# Substitutions in a minibinder against PhnF

The surface that this binder covered on PhnF, a transcriptional regulator of phosphonate metabolism from Gammaproteobacteria, consisted mainly of β-strands. It offered an exposed strand edge, an adjoining hydrophobic patch and several arginines. The 71-residue binder paired its third strand with that edge and laid its second helix across the patch. All structures and outcomes described here were computed, and none was measured in a laboratory.

Target sequence: MLRPASGHVADALGITEGENVIHLRTLRRVNGVALCLIDHYFADLALWPTLQRFDSGSLHDFLREQTGIALRRSQTRISARRAQAKECQRLEIPNMSPLLCVRTLNHRDGESGPAEYSRQPDARRHD

Starting binder sequence: SDGLTRSFDADGRLVAVEPTDPNAEPDYPRMAALLAASDGDEIILPPSVDPAEIERALDRIAELMRERARQ

Modelled complex:
């Protein structure tokens, strides 16, 4: 969807707070098991006609196949907090488990400026 | 030295921790210790073109943090 950028998203993308961005949410799966939702933010609104058609699979593969745009990871930031009780139940992890929060910047191949910002809680399920 | 570069804002607050040598092998035990101790502080991972390397790094750090929590 198109939505105004929050201060955090705007700072990450190098745009002004309140400017419209493309916001997509995807589900990360490992071996068929849903792990978390990933928020993706794109600064170039010209991508919206293509990105709004995304349904499933790899978002970055879809974008490359449809537009020729290749994204490369330029920065990965991680932080940790304790998972809340609701998160532990949803993710099926022990109480007080560390939850890695991952924030990623991607740029277009051949360009230095940010093209996409994504963030996710990243919990590693243990059997 | 611990091989980490620390950046501070104008108020003296820690705002980033990253490897001093971006080509050095990551010290995952130290990264896990920093994340466990400061709850919410961010660590910048070395750049990588291989997404599988990032995923392995995240898995290893999470495992080490769980080990520390049990102790």
């Amino acid at each position: 969807m198109l939505r105004p950028a929050s201060g955090h998203v705007a700072d990450a993308l190098g745009i002004t707070e309140g400017e419209n961005v493309i916001h997509l949410r995807t589900l990360r799966r490992v071996n068929g098991v849903a792990l978390c939702l990933i928020d993706h933010y794109f600064a170039d609104l010209a991508l919206w006609p293509t990105l709004q058609r995304f349904d499933s699979g790899s978002l970055h593969d879809f974008l490359r196949e449809q537009t020729g745009i290749a994204l490369r990871r330029s920065q990965t930031r991680i932080s940790a907090r304790r998972a809340q009780a609701k998160e532990c139940q949803r993710l099926e992890i022990p109480n007080m488990s560390p939850l890695l929060c991952v924030r990623t910047l991607n740029h277009r191949d051949g360009e230095s400026g940010p093209a996409e910002y994504s963030r996710q809680p990243d919990a590693r399920r243990h059997d | 030295s611990d091989g980490l570069t620390r950046s501070f804002d104008a108020d003296g607050r820690l705002v980033a921790v990253e490897p001093t040598d971006p080509n050095a092998e990551p010290d995952y035990p130290r990264m896990a210790a920093l994340l466990a101790a400061s709850d919410g502080d961010e660590i910048i991972l070395p750049p990588s073109v291989d997404p599988a390397e990032i995923e392995r790094a995240l898995d290893r750090i999470a495992e080490l943090m769980r080990e520390r929590a049990r102790q």

Each variant carried substitutions in the binder and was compared with the baseline, the best design up to that point.

1. Gly40→Gln with Leu58→Asp was predicted to weaken binding. The backbone of Gly40, in a loop, had hydrogen-bonded to target Ala80, while Leu58 in the second helix had rested against target Leu100 and Val102. The variant could not be placed reliably on PhnF. Burying a carboxylate among hydrophobic side chains is costly, but losing glycine's backbone freedom may also have mattered.

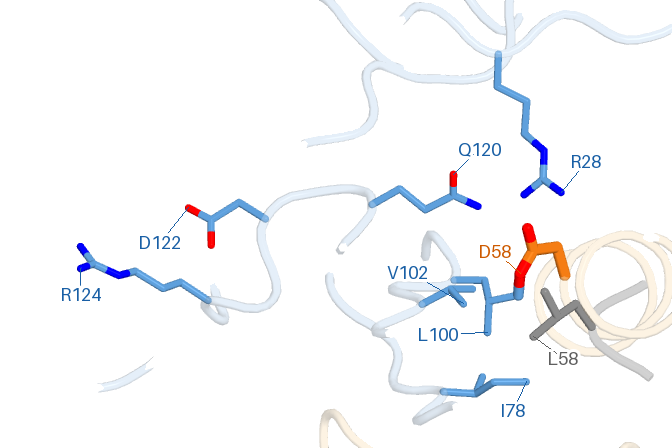
Leu58→Asp near target Ile78, Leu100 and Val102, with the old side chain gray, the new one orange and target residues blue. Here and below, any dashes link polar atoms that lie close in one sampled model; some don't hold up in repeat predictions, and the text doesn't count them.

2. Arg66→His left predicted binding about the same. In the second helix, the arginine had lain against target Pro98, whereas histidine hydrogen-bonded to the backbone of target Arg124. One interaction apparently compensated for the other, and the baseline was kept.

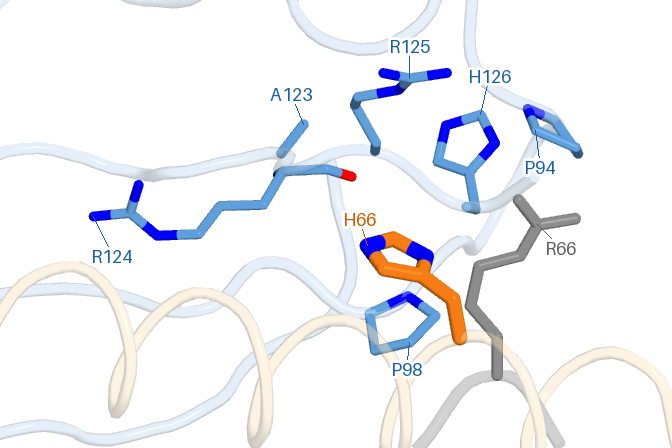
Arg66→His with target Pro98, Arg124 and His126.

3. Ile43→Glu was expected to hurt binding. Ile43 in the third strand had formed a backbone hydrogen bond with target Ile78, and with glutamate no dependable binding arrangement emerged. Glutamate has the same backbone groups, so the likely difficulty was its charged side chain beside the nonpolar Ile78.

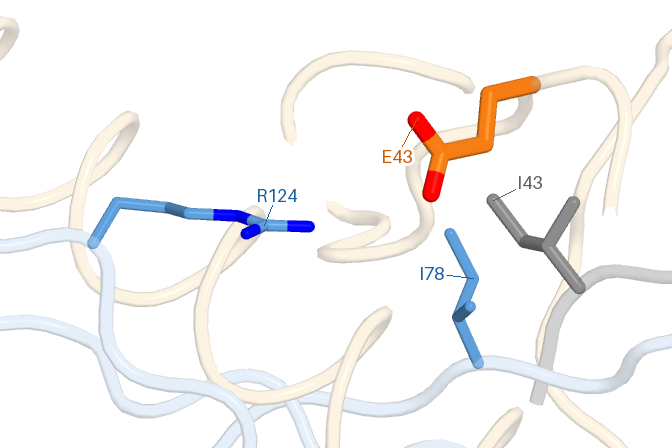
Ile43→Glu, laid onto the earlier design's pose, with target Ile78 and Arg124.

4. Combining Asp39→Glu and Arg66→Phe made little difference to predicted binding. Loop residue Asp39 had only grazed target Ala80 and Arg81, while the longer glutamate formed a salt bridge with target Arg82. Phe66 kept the contact with target Pro98 and added Arg124, and binder Pro46 and Pro47 also engaged the target. These extra contacts brought no evident advantage, and neither substitution was retained.

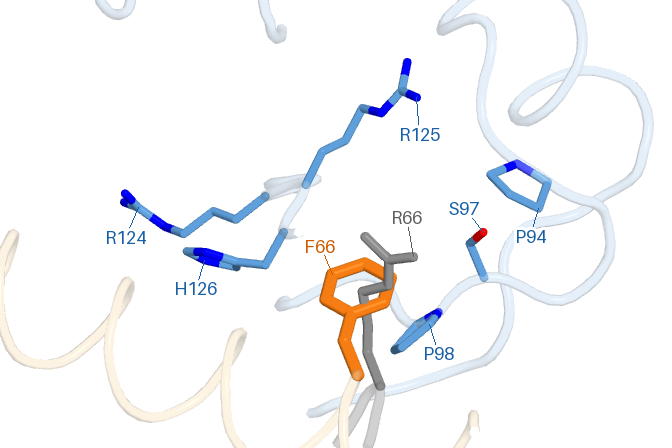
Arg66→Phe with target Pro98, Arg124 and His126.

5. The Glu55→Ala variant was predicted to bind about as well as the baseline. The second helix lost its salt bridge to target Arg28, while binder Val49 gained a backbone hydrogen bond to target Arg73. The bridge may have been worth little, as is common where water competes for the charges, or the new bond may have offset its loss.

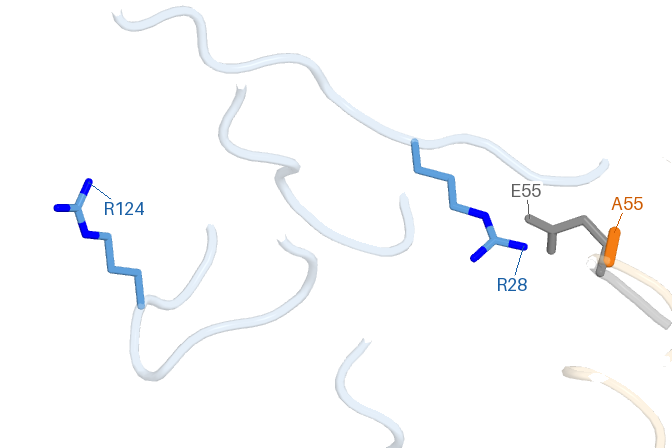
Glu55→Ala with target Arg28 and Arg124.

6. Glu42→Asp with Met65→Leu was expected neither to help nor to hurt. On the third strand, the shorter aspartate preserved the salt bridges to target Arg77 and Arg103. In the second helix, Met65 had touched target Ala80 and Pro98, whereas leucine reached only Pro98. Both substitutions conserved the side chain's character, which probably explained the tolerance.

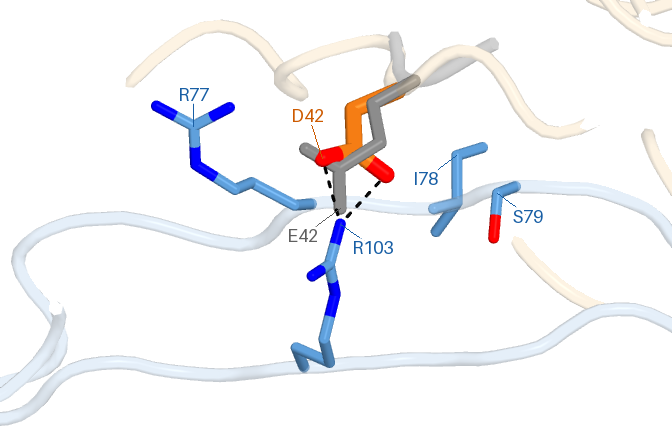
Glu42→Asp with target Arg77, Ser79 and Arg103.

7. With Glu42→Gln and Ile54→Asp, the design was predicted to bind more weakly. Glu42 had paired with target Arg77 and Arg103, and Ile54 in the second helix had leaned on target Arg73. The variant's position on the target was uncertain. Neutral glutamine cannot form salt bridges, and aspartate offers little nonpolar surface, so either change could have been responsible.

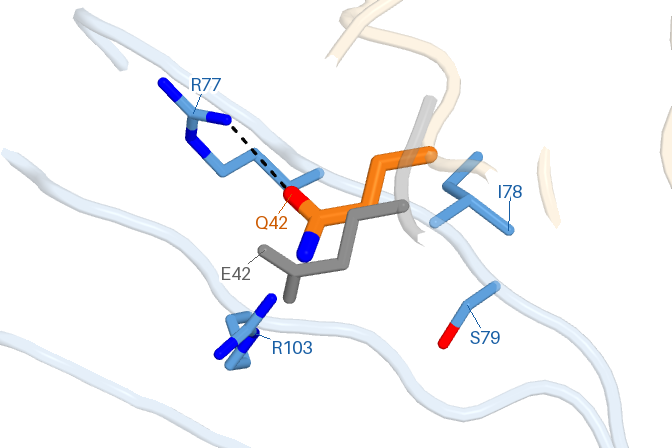
Glu42→Gln with target Arg77 and Arg103.

8. Ile54→Gln with Asp59→Trp produced no clear change in predicted binding. Gln54 replaced packing against target Arg73 with hydrogen bonds to Arg73 and Thr76, and also lay against Thr76. In the same helix, Asp59 had lacked a steady partner, while tryptophan reached the target's Val30 and Leu35. Position 54 could thus accept a neutral polar residue, at least in this pairing. The starting design remained the baseline.

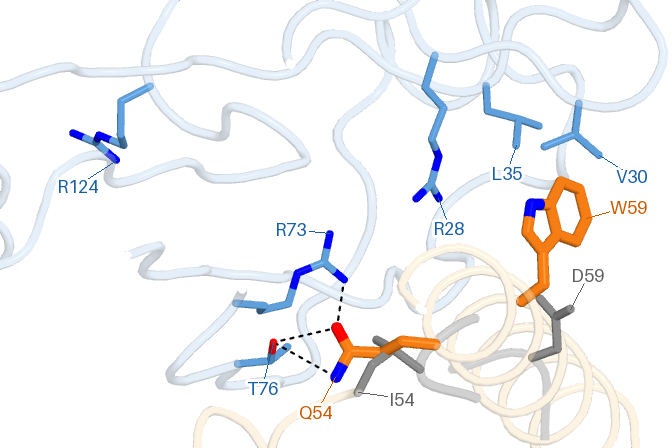
Ile54→Gln and Asp59→Trp with target Val30, Leu35, Arg73 and Thr76.

9. The Asp41→Ser variant was predicted to bind far more tightly and became the baseline. In the loop before the third strand, aspartate had only brushed target Ile78, Ser79 and Ala80, and serine likewise made little contact. Elsewhere, binder Glu42 gained packing against target Ser79, binder Pro47 met target Ser74, and binder Val49 formed a backbone hydrogen bond to target Arg73, although binder Leu45 lost its packing against target Thr76. Removing the carboxylate may have let the loop and strand settle better, an indirect effect that the contacts of residue 41 did not themselves explain.

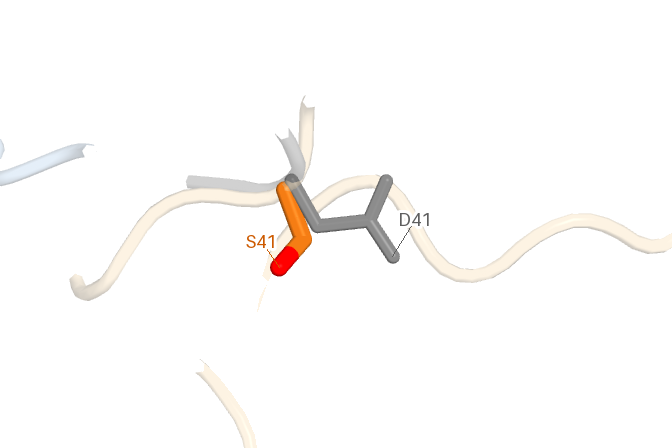
Asp41→Ser, with no target residue close enough to be drawn.

10. Leu35→Asp was expected to hurt binding severely. The binder's Leu35, in the first helix, had sat against target Ser79 and Ala80, and the variant had no well-defined place on PhnF. Leucine probably sheltered this end of the paired strands, where a short, charged side chain would have shed water without adequate compensation.

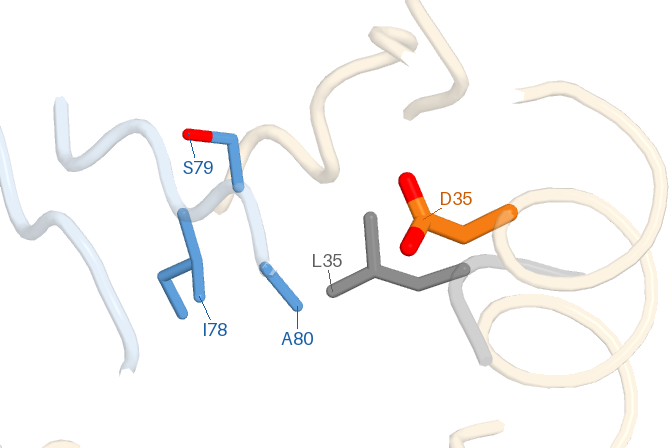
Binder Leu35→Asp with target Ile78, Ser79 and Ala80.

11. Ile43→Leu together with Arg68→Trp gave weaker predicted binding. Leu43 kept the backbone bond to target Ile78, and neither residue at position 68, late in the second helix, contacted the target steadily. Binder Leu45 gained packing against target Ile78, while binder Glu42 lost it against target Ser79. Isoleucine's β-branched shape suits strands better than leucine's shape does, but an effect of the tryptophan could not be excluded.

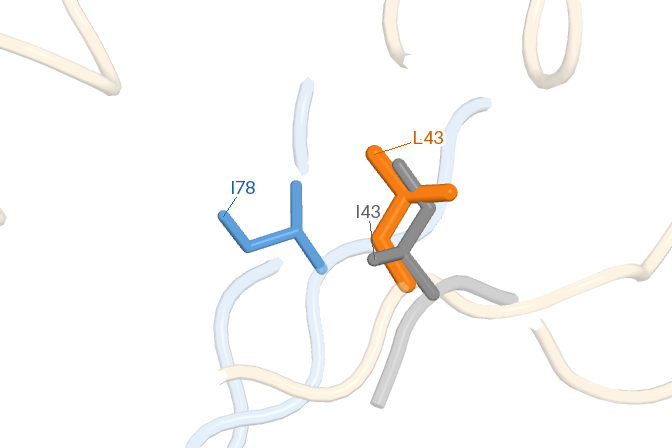
Ile43→Leu beside target Ile78.

12. Ser41→Ala together with Ala57→Leu was predicted to tighten binding, and both were carried into the new baseline. Alanine, like serine, only skimmed the target around Ile78 and Ser79. Ala57 in the second helix had made no lasting contact, whereas leucine reached target Ile78. Added hydrophobic packing was a plausible cause, although neither substitution was tested alone.

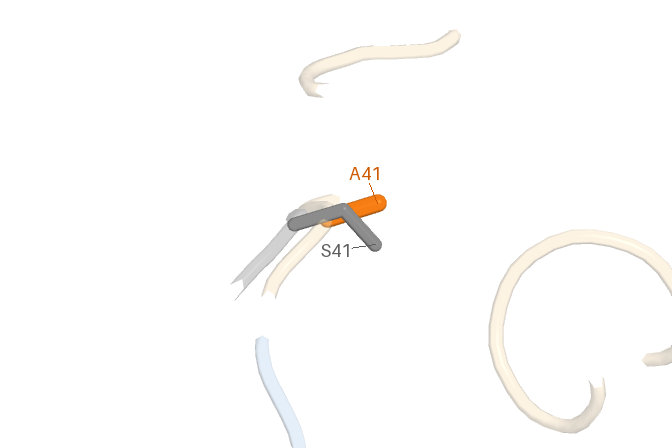
Ser41→Ala, with no target residue near enough to appear.

13. The Ile43→Arg variant was predicted to bind far more weakly. Isoleucine had supported the backbone pairing with target Ile78, but arginine yielded no reliable complex. Since glutamate had also been unfavorable, this site seemed to resist charge of either sign. The target's many arginines may have added repulsion.

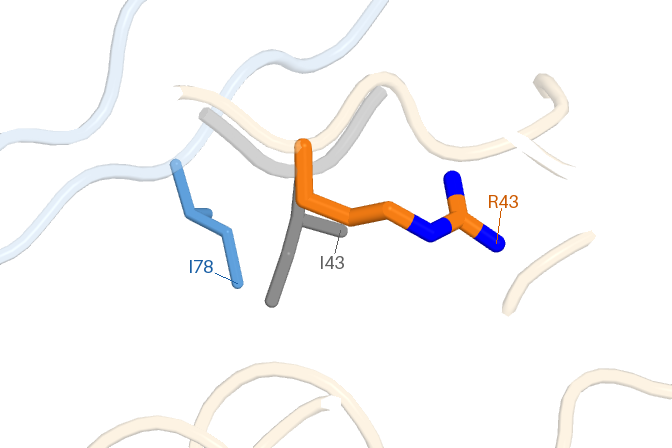
Ile43→Arg beside target Ile78.

14. Leu45→Tyr was expected to hurt. Tyrosine kept the third strand's backbone bond to target Thr76 and added packing against it, and binder Gly40 regained its bond to target Ala80. However, binder Leu57 lost contact with target Ile78, suggesting that the larger ring disturbed the fit of the second helix.

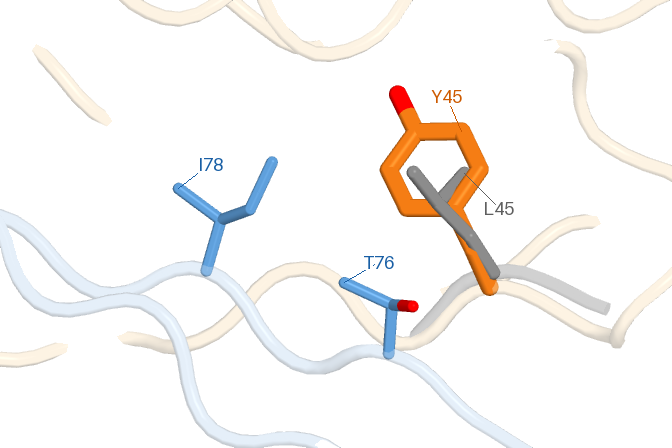
Leu45→Tyr with target Thr76 and Ile78.

15. Pairing Ile43→Trp with Pro47→Asn weakened predicted binding greatly. Trp43 kept the backbone bond to target Ile78. In the loop after the strand, Asn47 kept the bond to target Arg73 but lost proline's packing against Ser74. Binder Gly40 and Leu45 even gained contacts, so the contacts poorly explained so large a decline. Tryptophan's bulk or the loss of proline's rigidity could have contributed.

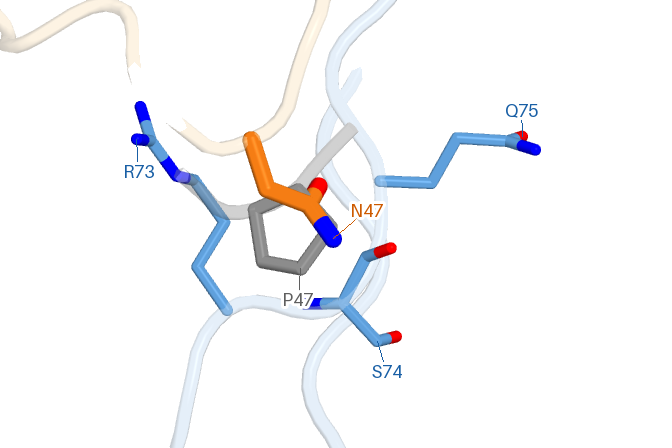
Pro47→Asn with target Arg73, Ser74 and Gln75.

16. After Ala41→Trp and Arg66→Ile, predicted binding was essentially unchanged. Even tryptophan hardly touched the target from position 41, and Ile66 lay against target Pro98 and His126 as arginine had. Small packing gains elsewhere came with binder Arg68 approaching the like-charged target Arg82. The result suggested that lacking aspartate mattered more at position 41 than being small. Neither change was kept.

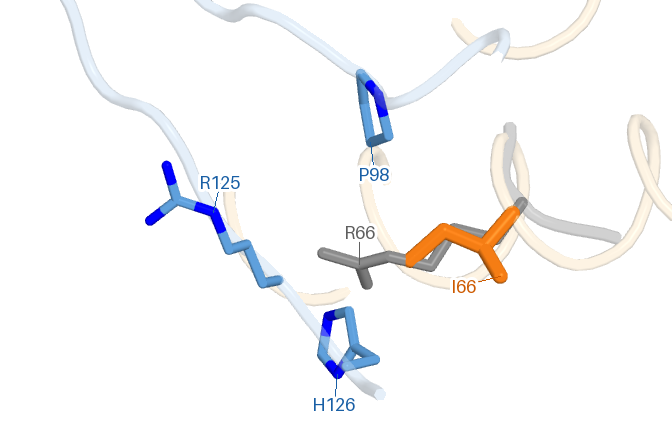
Arg66→Ile with target Pro98, Arg125 and His126.

17. Glu55→Trp was expected to have little effect. Tryptophan traded the salt bridge with target Arg28 for packing against Arg28 and Arg124, plus a backbone hydrogen bond with the latter. Aromatic rings can stack against arginine, but the similar outcome with alanine implied that little depended on this side chain. The baseline stood.

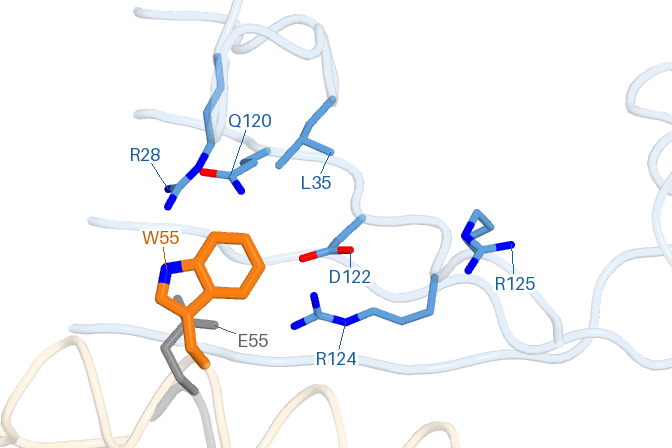
Glu55→Trp with target Arg28, Asp122 and Arg124.

The best design overall was variant 12, which differed from the start by Asp41→Ala and Ala57→Leu. It was predicted to bind far more tightly than the starting design, with a confidently modelled interface.

Final binder sequence: SDGLTRSFDADGRLVAVEPTDPNAEPDYPRMAALLAASDGAEIILPPSVDPAEIERLLDRIAELMRERARQ

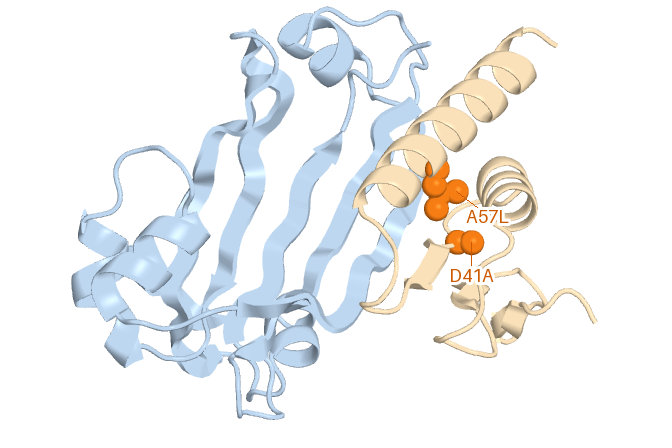
The final complex, with the target pale blue, the binder pale orange and the side chains that differ from the start as orange spheres.

The predictions favored a binder that paired with the target's strand edge and surrounded that pairing with well-fitted nonpolar side chains. Binder Ile43 and Leu45 supplied backbone bonds to target Ile78 and Thr76, flanked by binder Leu35 and Pro47. From the second helix, Leu57, Leu58 and Ile61 covered the patch formed by target Ile78, Leu100 and Val102. An acidic residue at binder position 42 suited target Arg77 and Arg103, although the evidence at positions 42, 47, 57 and 58 came only from paired substitutions, and Ile61 was never varied.

The predictions also favored an uncharged residue over aspartate at binder position 41, while positions 55 and 66 accepted varied chemistry. They disfavored aspartate at position 35, either charge at 43 and a bulky tyrosine at 45. Less certainly, they argued against reshaping Ile43 or placing a charge over the hydrophobic patch at position 58.